The target is an addiction module antidote protein of the HigA family, from Yersiniaceae; the sequence shown may be one domain of it.

Target: MSVQHPGEVIQAAVEASGLTLRQVGEKVGISHATLSRLINKKAQLTAEAAVKLGGFCNETPLALLSIQNRYDLAQIMGDDAQI

Starting antibody Fv, each chain numbered sequentially: VH: EVQLVQSGAEVKKPGASVKVSCKASGYDFTSFFRYWVRQAPGQGLEWIGEIFDDDGDTNFNEKFKSRATLTVDTSTSTAYLELSSLRSEDTAVYYCARVLPRYYWGQGTLVTVSS VL: DIQMTQSPSSLSASVGDRVTITCKASQNVGTNLAWFQQKPGKAPKGLIRSASTLESGVPSRFSGSGSGTDFTLTISSLQPEDFATYYCQQDGQTVNTFGQGTKVEIK

Here is the predicted structure of the unmutated complex.
């Protein structure tokens, strides 16, 4: 499986919802600017954001954070096929 | 329909500055990044930088950082690229683009720098 | 900055051929890679985002694959309208970069 950024998971959930980023932000308690930065891979997913986004993305907060951790490790270690 | 409409062609002398505009319509202007890219004649695409249309936050290709300024006017949904200290190698078509989820490109603006 | 190297720089092909273009990143970019098509005198057009996701309206003969550092754009059966220059772009870092382009010409 290819390495994902959590922004890809968030983007898919936003697209599926049919809501704007402002509407999603209001729903989950995260600013639309933060959501846009996560989707565009310009911000790292925090534990607090993972808690707020979990239900919306149909993922546990730990699953979202694990995606972030796997992505971060891949940037340092190269191909994460061994992980 | 998403549209990015850029200002017209410019002819400049070395040492001058140019300011290219890019007006957006058809989407929530403040939720997206706007990219600036150029293409010299017969050459490939070169990323100049980006601006977040909501708060004006920017990131630049280091090559351009000292000479390029990106701004946004939220009241008119228009982004601007200003490039200073122009040289002949800055002759190019300059594009703006909106990024993600789908990429939309402006029509391009030819900037010619000649003495 | 991450350098993006495309191969080949140009190729000649006939209608109906399977065409493969590669893009190699100097550092791991995950799936943060897009492909663009550009015809002379026109702005680039998005084909693929996130390494493998086709943009709306892009014919299914286009496909993208890869992750990390090695990526491939494939045109399964080349059509007359596919003769163009193709660029990859990484957007997994703060600074984005394009490959140098691959020109696909009629044989």
């Amino acid at each position: 499986m290819s390495v994902q950024h959590p922004g890809e998971v968030i983007q898919a959930a936003v697209e599926a919802s049919g809501l704007t980023l402002r509407q999603v932000g209001e729903k989950v308690g995260i600013s639309h600017a933060t959501l846009s930065r996560l989707i565009n891979k310009k911000a790292q997913l925090t534990a607090e954001a993972a808690v707020k986004l979990g239900g919306f993305c149909n993922e546990t907060p730990l699953a979202l954070l694990s995606i972030q951790n796997r992505y971060d490790l891949a940037q340092i270690m190269g191909d994460d096929a061994q992980i | 329909e998403v549209q990015l409409v850029q200002s017209g062609a410019e002819v400049k002398k070395p040492g001058a500055s140019v300011k290219v505009s890019c007006k957006a319509s058809g989407y929530d202007f403040t939720s997206f990044f706007r990219y600036w890219v150029r293409q010299a004649p017969g050459q490939g695409l070169e990323w100049i930088g980006e601006i977040f249309d909501d708060d004006g936050d920017t990131n630049f290709n280091e090559k351009f950082k000292s000479r390029a300024t990106l701004t946004v006017d939220t009241s008119t949904s228009t982004a601007y690229l200003e490039l200073s200290s122009l040289r002949s190698e800055d002759t190019a078509v300059y594009y703006c683009a909106r990024v993600l989820p789908r990429y939309y490109w402006g029509q391009g603006t030819l900037v010619t720098v000649s003495s | 900055d991450i350098q993006m190297t495309q191969s080949p720089s140009s190729l000649s092909a006939s209608v109906g051929d399977r065409v493969t273009i590669t893009c190699k990143a100097s550092q791991n970019v995950g799936t943060n890679l897009a492909w663009f098509q550009q015809k002379p005198g026109k702005a680039p057009k998005g084909l693929i985002r996130s390494a493998s996701t086709l943009e709306s309206g892009v014919p299914s003969r286009f496909s993208g694959s890869g992750s990390g550092t090695d990526f491939t754009l494939t045109i399964s059966s080349l059509q007359p309208e596919d003769f163009a220059t193709y660029y990859c772009q990484q957007d997994g870092q703060t600074v984005n970069t394009f490959g140098q382009g691959t020109k696909v010409e009629i044989k």

The structures here are computed, and mutants are called better or worse on predicted interface scores, not measured affinities.

The first mutant was VH D54A/P101V. D54, in CDR-H2, made only slight contact with the target's H32 and A33, while P101, in CDR-H3, packed against the target's Q11. Together the two mutations were predicted to impair binding relative to the starting design, which therefore stayed the running best. Neither A54 nor V101 was placed with enough confidence to read its contacts, so the structure does not say which mutation did the harm.

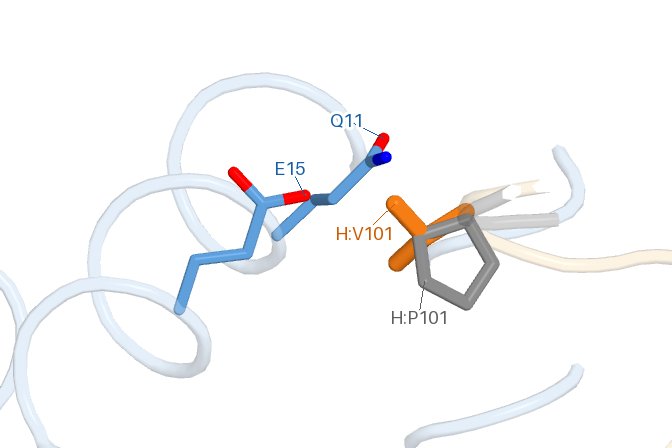
VH P101V, with the old side chain in gray, the new one in orange and target residues Q11 and E15 in blue. Throughout, dashed lines are the polar contacts of just the one model drawn; the discussion ignores those that don't recur across predictions.

The next mutant, VH F29D/P101F, returned to position 101 and added a mutation in CDR-H1. F29 had no lasting contact with the target, and P101 still lay against Q11. This pair was predicted to improve binding, and it became the running best. D29 formed a salt bridge with the target's R22, and F101 covered Q11, V14 and I39. A larger apolar side chain probably suits V14 and I39, but the pair was tested together, so the gain cannot be divided between them.

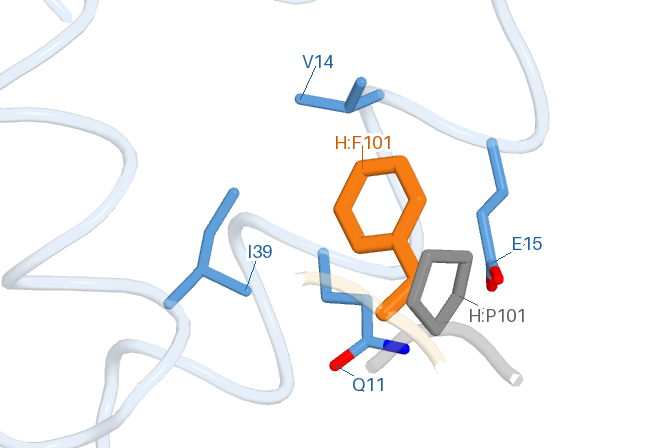
VH P101F beside target residues Q11, V14, E15 and I39.

VL N28G changed a CDR-L1 residue whose backbone hydrogen-bonded to the target's Q75 and which also packed against G78. Binding was predicted to be about the same, so the mutation was not carried forward. G28 kept only slight contact with Q75 and G78, and the salt bridge between VH D29 and R22 disappeared as well. Those contacts were apparently worth little in this design.

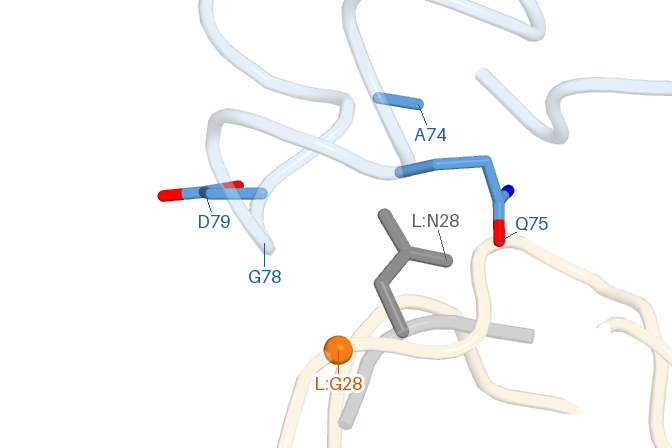
VL N28G near target residues A74, Q75, G78 and D79.

VH D55S replaced an acidic CDR-H2 residue that formed a salt bridge with the target's R37. The mutant was predicted to impair binding, and the running best was kept. S55 could not be placed confidently, so its new contacts are unknown. Still, serine has no charge to offer an arginine, which is the likely reason for the loss.

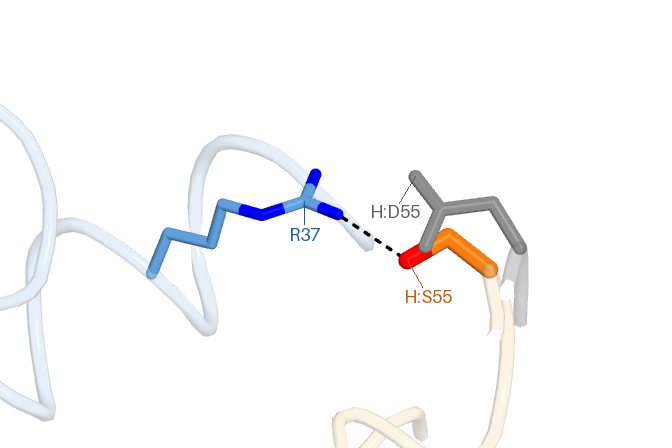
VH D55S opposite target residue R37.

VL G30V put a side chain on a CDR-L1 glycine that only brushed the target's V3. The mutation was predicted to improve binding strongly, and the mutant became the running best. V30 packed against V3, Y71, A74 and Q75, while VL R49 and VL S50 both gained contacts with E8. The salt bridge from VH D29 to R22 was lost again, without preventing the gain. Valine probably helped by filling a largely apolar spot that glycine had left empty.

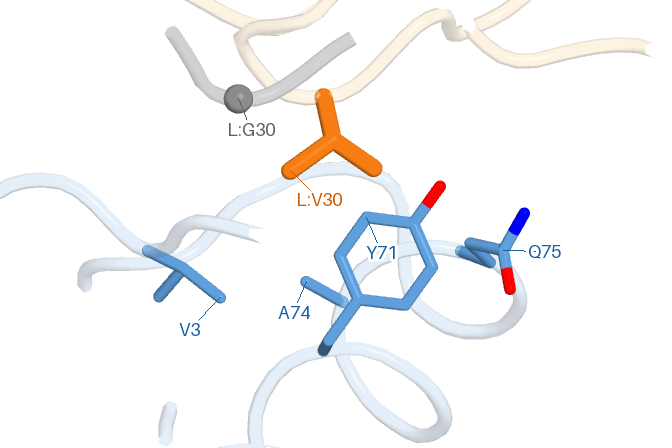
VL G30V among target residues V3, Y71, A74 and Q75.

VL G92N altered a CDR-L3 glycine in slight contact with the target's Y71 and Q75. It, too, was predicted to improve binding, and it was carried forward. Yet N92 itself showed no lasting contact with the target. The new hydrogen bonds were elsewhere: VH Y35 to K42, and VL T31 and the backbone of VL S50 to Q4. VL N32 meanwhile let go of K41. The contacts therefore give no direct explanation for the improvement.

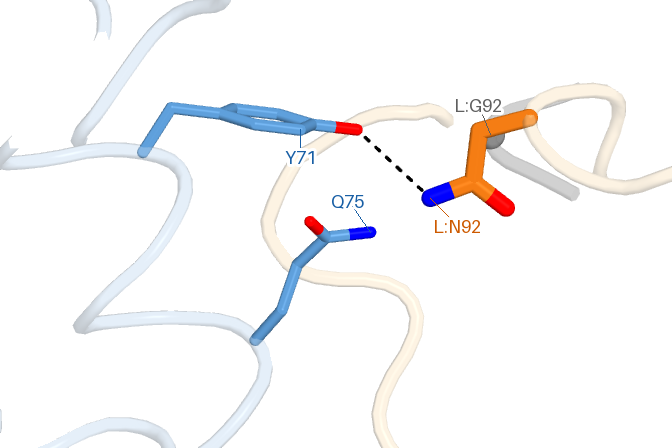
VL G92N near target residues Y71 and Q75.

VH D55Y/VL S52N came back to the CDR-H2 aspartate that paired with R37, and also changed a CDR-L2 serine that just reached Q4. Against the running best, the double mutant was predicted to impair binding, and it was dropped. Y55 packed against A33 instead of forming a salt bridge with R37; N52 made only slight contact with S2 and Q4. Losing the negative charge opposite R37 is again a plausible cause, in line with D55S, though N52 may have contributed.

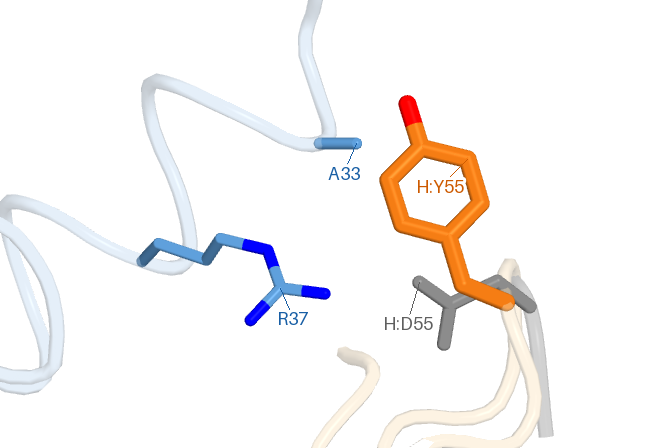
VH D55Y with target residues A33 and R37.

VL S50F replaced a small polar residue in CDR-L2. S50 hydrogen-bonded to Q4 through its backbone and to E8 and K41 through its side chain. The mutation was predicted to impair binding strongly, leaving the running best unchanged. F50 packed against E8 and K41 but lost all those hydrogen bonds, and VL R49 gave up its salt bridge with E8. A bulky apolar ring is probably a poor exchange for a small polar group between two charged residues.

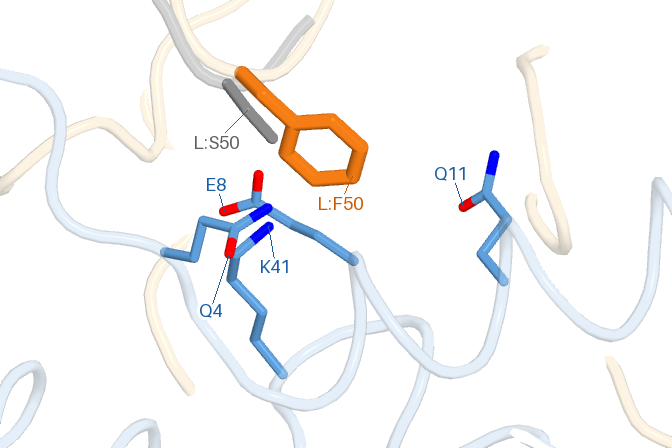
VL S50F near target residues Q4, E8, Q11 and K41.

VH F33Y added a hydroxyl to a CDR-H1 ring that packed against the target's R37, N40 and K42. Predicted binding barely moved, and F33 was retained. Y33 held the same packing and gained a hydrogen bond to R37, but VH D57 lost its salt bridge with that arginine. The two changes may have offset each other.

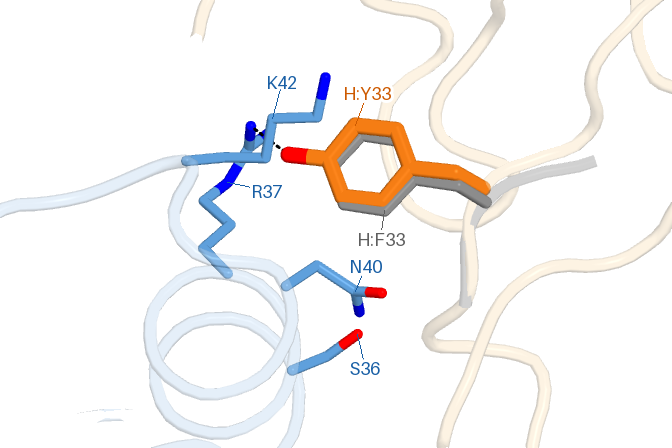
VH F33Y beside target residues S36, R37, N40 and K42.

VH F101M tested the CDR-H3 position that by now held phenylalanine, packed against Q11, V14 and I39 and hydrogen-bonded to Q11 through its backbone. Methionine was predicted to bind about as well, so F101 stayed. M101 preserved all these contacts and also reached E15. Both side chains are large and apolar, which probably explains why they were interchangeable here.

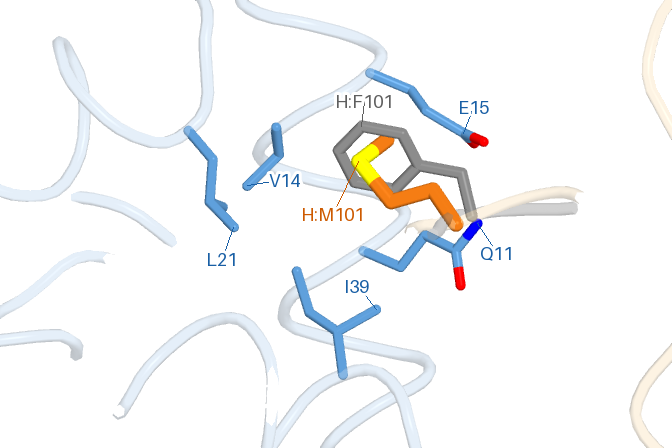
VH F101M among target residues Q11, V14, E15, L21 and I39.

VH S31L/VL T31S changed one residue in CDR-H1 and one in CDR-L1. VH S31 hydrogen-bonded to the target's H32, lay against H32 and A33, and bonded to S36 through its backbone. VL T31 hydrogen-bonded to Q4 and to the backbone of V3. The pair was predicted to impair binding strongly, and neither mutation was kept. L31 only packed against H32, whereas VL S31 kept the bond to V3 and exchanged Q4 for S2. The heavier losses were on the VH side, perhaps because leucine cannot replace serine's polar contact, but this pair alone does not prove it.

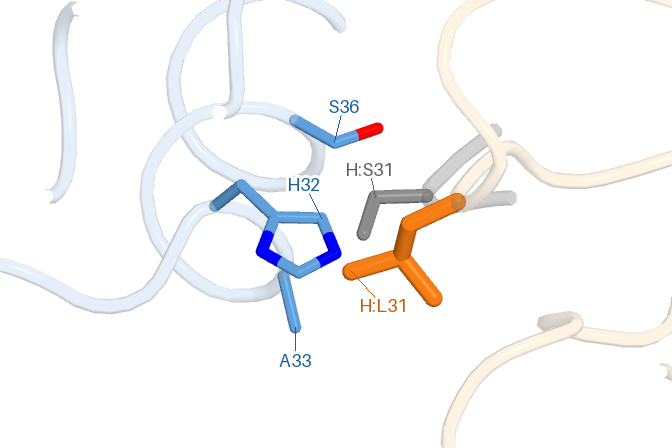
VH S31L near target residues H32, A33 and S36.

VL V30D placed an acid where valine packed against V3, Y71, A74 and Q75. The mutation was predicted to impair binding strongly, and V30 remained in the running best. D30 touched Y71 and hydrogen-bonded to Q75, but its contacts with V3 and A74 were gone. A charged group is likely a poor fit for a spot lined partly by such apolar residues.

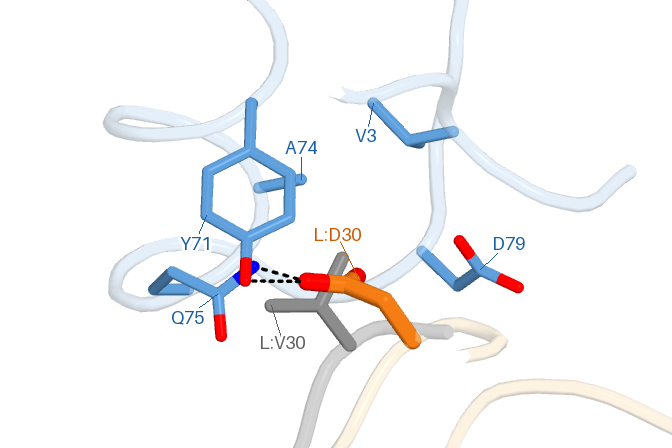
VL V30D with target residues V3, Y71, A74, Q75 and D79.

VH L100F/VL N28W enlarged two side chains at once. L100, in CDR-H3, packed against L21 and S36; N28, in CDR-L1, hydrogen-bonded to the backbone of A74 and Q75. The double mutant was predicted to impair binding strongly, so the running best stood. F100 kept the contacts of L100, while W28 lost the hydrogen bonds and packed against G78, D79 and D80 instead. That points toward tryptophan as the likelier problem, without clearing phenylalanine.

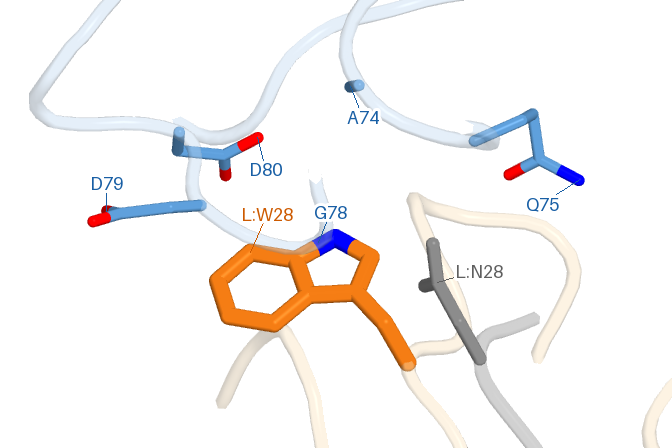
VL N28W near target residues A74, Q75, G78, D79 and D80.

VH D54E lengthened the CDR-H2 acid that made slight contact with H32 and A33. It was predicted to leave binding essentially unchanged, and D54 was kept. E54 made the same slight contact, as might be expected when the charge is the same. The salt bridge between VH D29 and R22 returned, again with no visible benefit.

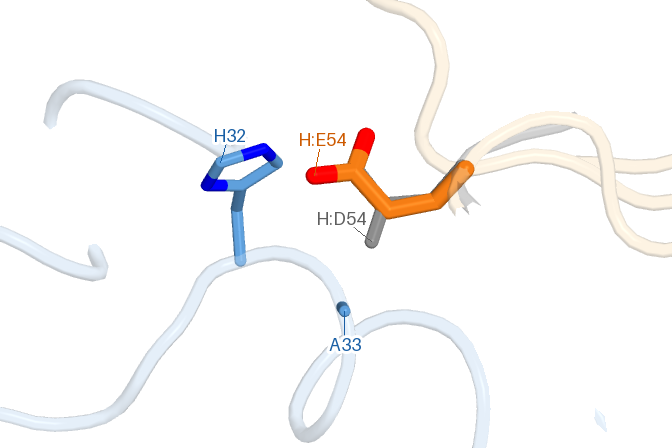
VH D54E beside target residues H32 and A33.

VH F33M/F52R changed two aromatic residues. F33 packed against R37, N40 and K42, and F52, in CDR-H2, against A33, S36 and R37. Together the mutations were predicted to impair binding strongly, and both were discarded. M33 retained only slight contact with N40, and R52 brought a second positive charge close to R37. Repulsion between the arginines is a likely contributor, but the loss of the ring at position 33 may matter as well.

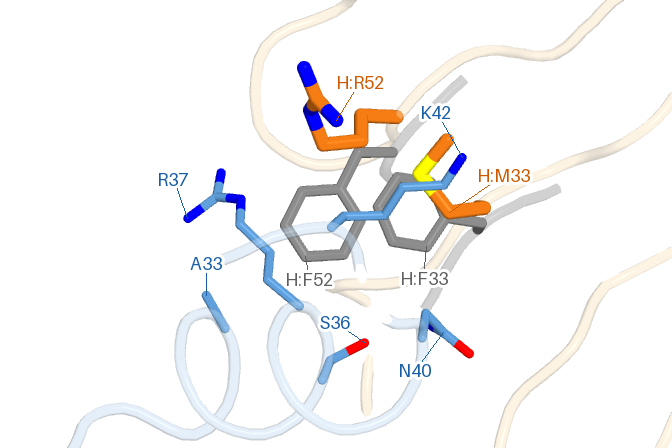
VH F33M/F52R near target residues A33, S36, R37, N40 and K42.

VH S31F tested the CDR-H1 serine by itself, with its contacts to H32, A33 and S36 intact beforehand. It was predicted to impair binding strongly, and S31 was retained. F31 had no lasting contact with the target, and VH F33 and VH F52 lost part of their packing too. The large ring probably did not fit where the small serine had sat.

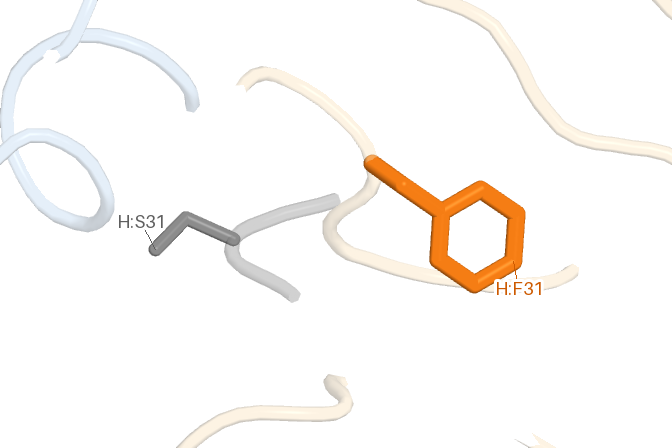
VH S31F, with the old binder laid onto the new pose and no target residue close enough to be drawn.

VH D54Y/VL T94G combined another change at the CDR-H2 position near H32 and A33 with one in CDR-L3, where T94 had no lasting contact. The pair was predicted to improve binding, and it became the running best. Y54 packed against H32 and A33, and G94 came into slight contact with K42. VL N32 regained K41, which also formed a salt bridge with VL D91. A few hydrogen bonds were lost, including that from VH S31 to H32. The aromatic side chain of Y54 probably helped by covering more of H32 and A33, though the part played by T94G is unknown.

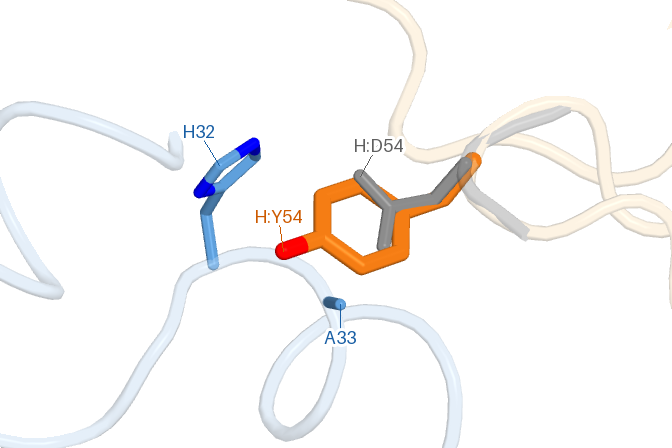
VH D54Y beside target residues H32 and A33.

The last running best is the overall best. It carries VH F29D/D54Y/P101F and VL G30V/G92N/T94G, and is predicted to bind far better than the starting design.

Final design: VH: EVQLVQSGAEVKKPGASVKVSCKASGYDDTSFFRYWVRQAPGQGLEWIGEIFDYDGDTNFNEKFKSRATLTVDTSTSTAYLELSSLRSEDTAVYYCARVLFRYYWGQGTLVTVSS VL: DIQMTQSPSSLSASVGDRVTITCKASQNVVTNLAWFQQKPGKAPKGLIRSASTLESGVPSRFSGSGSGTDFTLTISSLQPEDFATYYCQQDNQGVNTFGQGTKVEIK

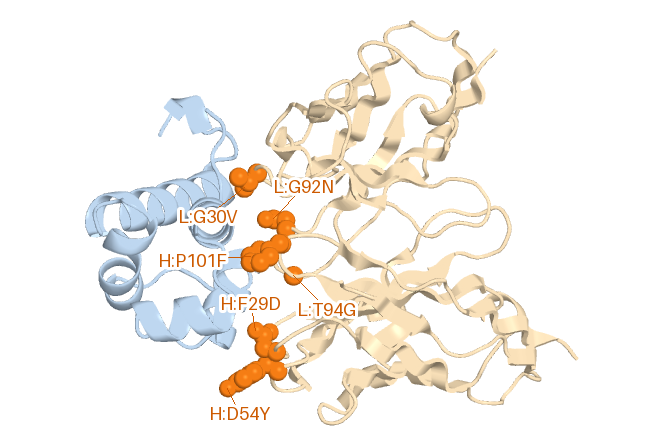
The whole final complex, with the target in pale blue, the binder in pale orange and the side chains that differ from the start as orange spheres.

For this target, the predictions favor a binder that matches charge with charge and fills the apolar spots between. Near R37 and K42, they favor keeping VH D55 acidic: serine alone impaired predicted binding, and tyrosine did so alongside a second mutation. VH E50 and D57 offer similar charge pairing but were never mutated. VH F33 can apparently be phenylalanine or tyrosine. At VH 52, an aromatic residue looks safer than a positive charge beside R37, although arginine was tested only together with F33M.

Around Q11, V14 and I39, a large apolar side chain at VH 101 is favored, with phenylalanine and methionine about equal. VL 30 wants a compact apolar residue such as valine against V3, Y71 and A74, not a bare glycine or an acid. VH 54 seems to benefit from an aromatic ring over H32 and A33, with the caveat that T94G came with it.

Other positions call for restraint. VH S31 and VL S50 are best left small and polar, since phenylalanine at either one strongly impaired predicted binding. VL N28 tolerated glycine in an earlier design, but tryptophan there is suspect. VL G92N is favored for reasons the contacts do not reveal, and the salt bridge from VH D29 to R22 came and went without tracking the outcome. A new contact, then, is not by itself evidence of a better binder.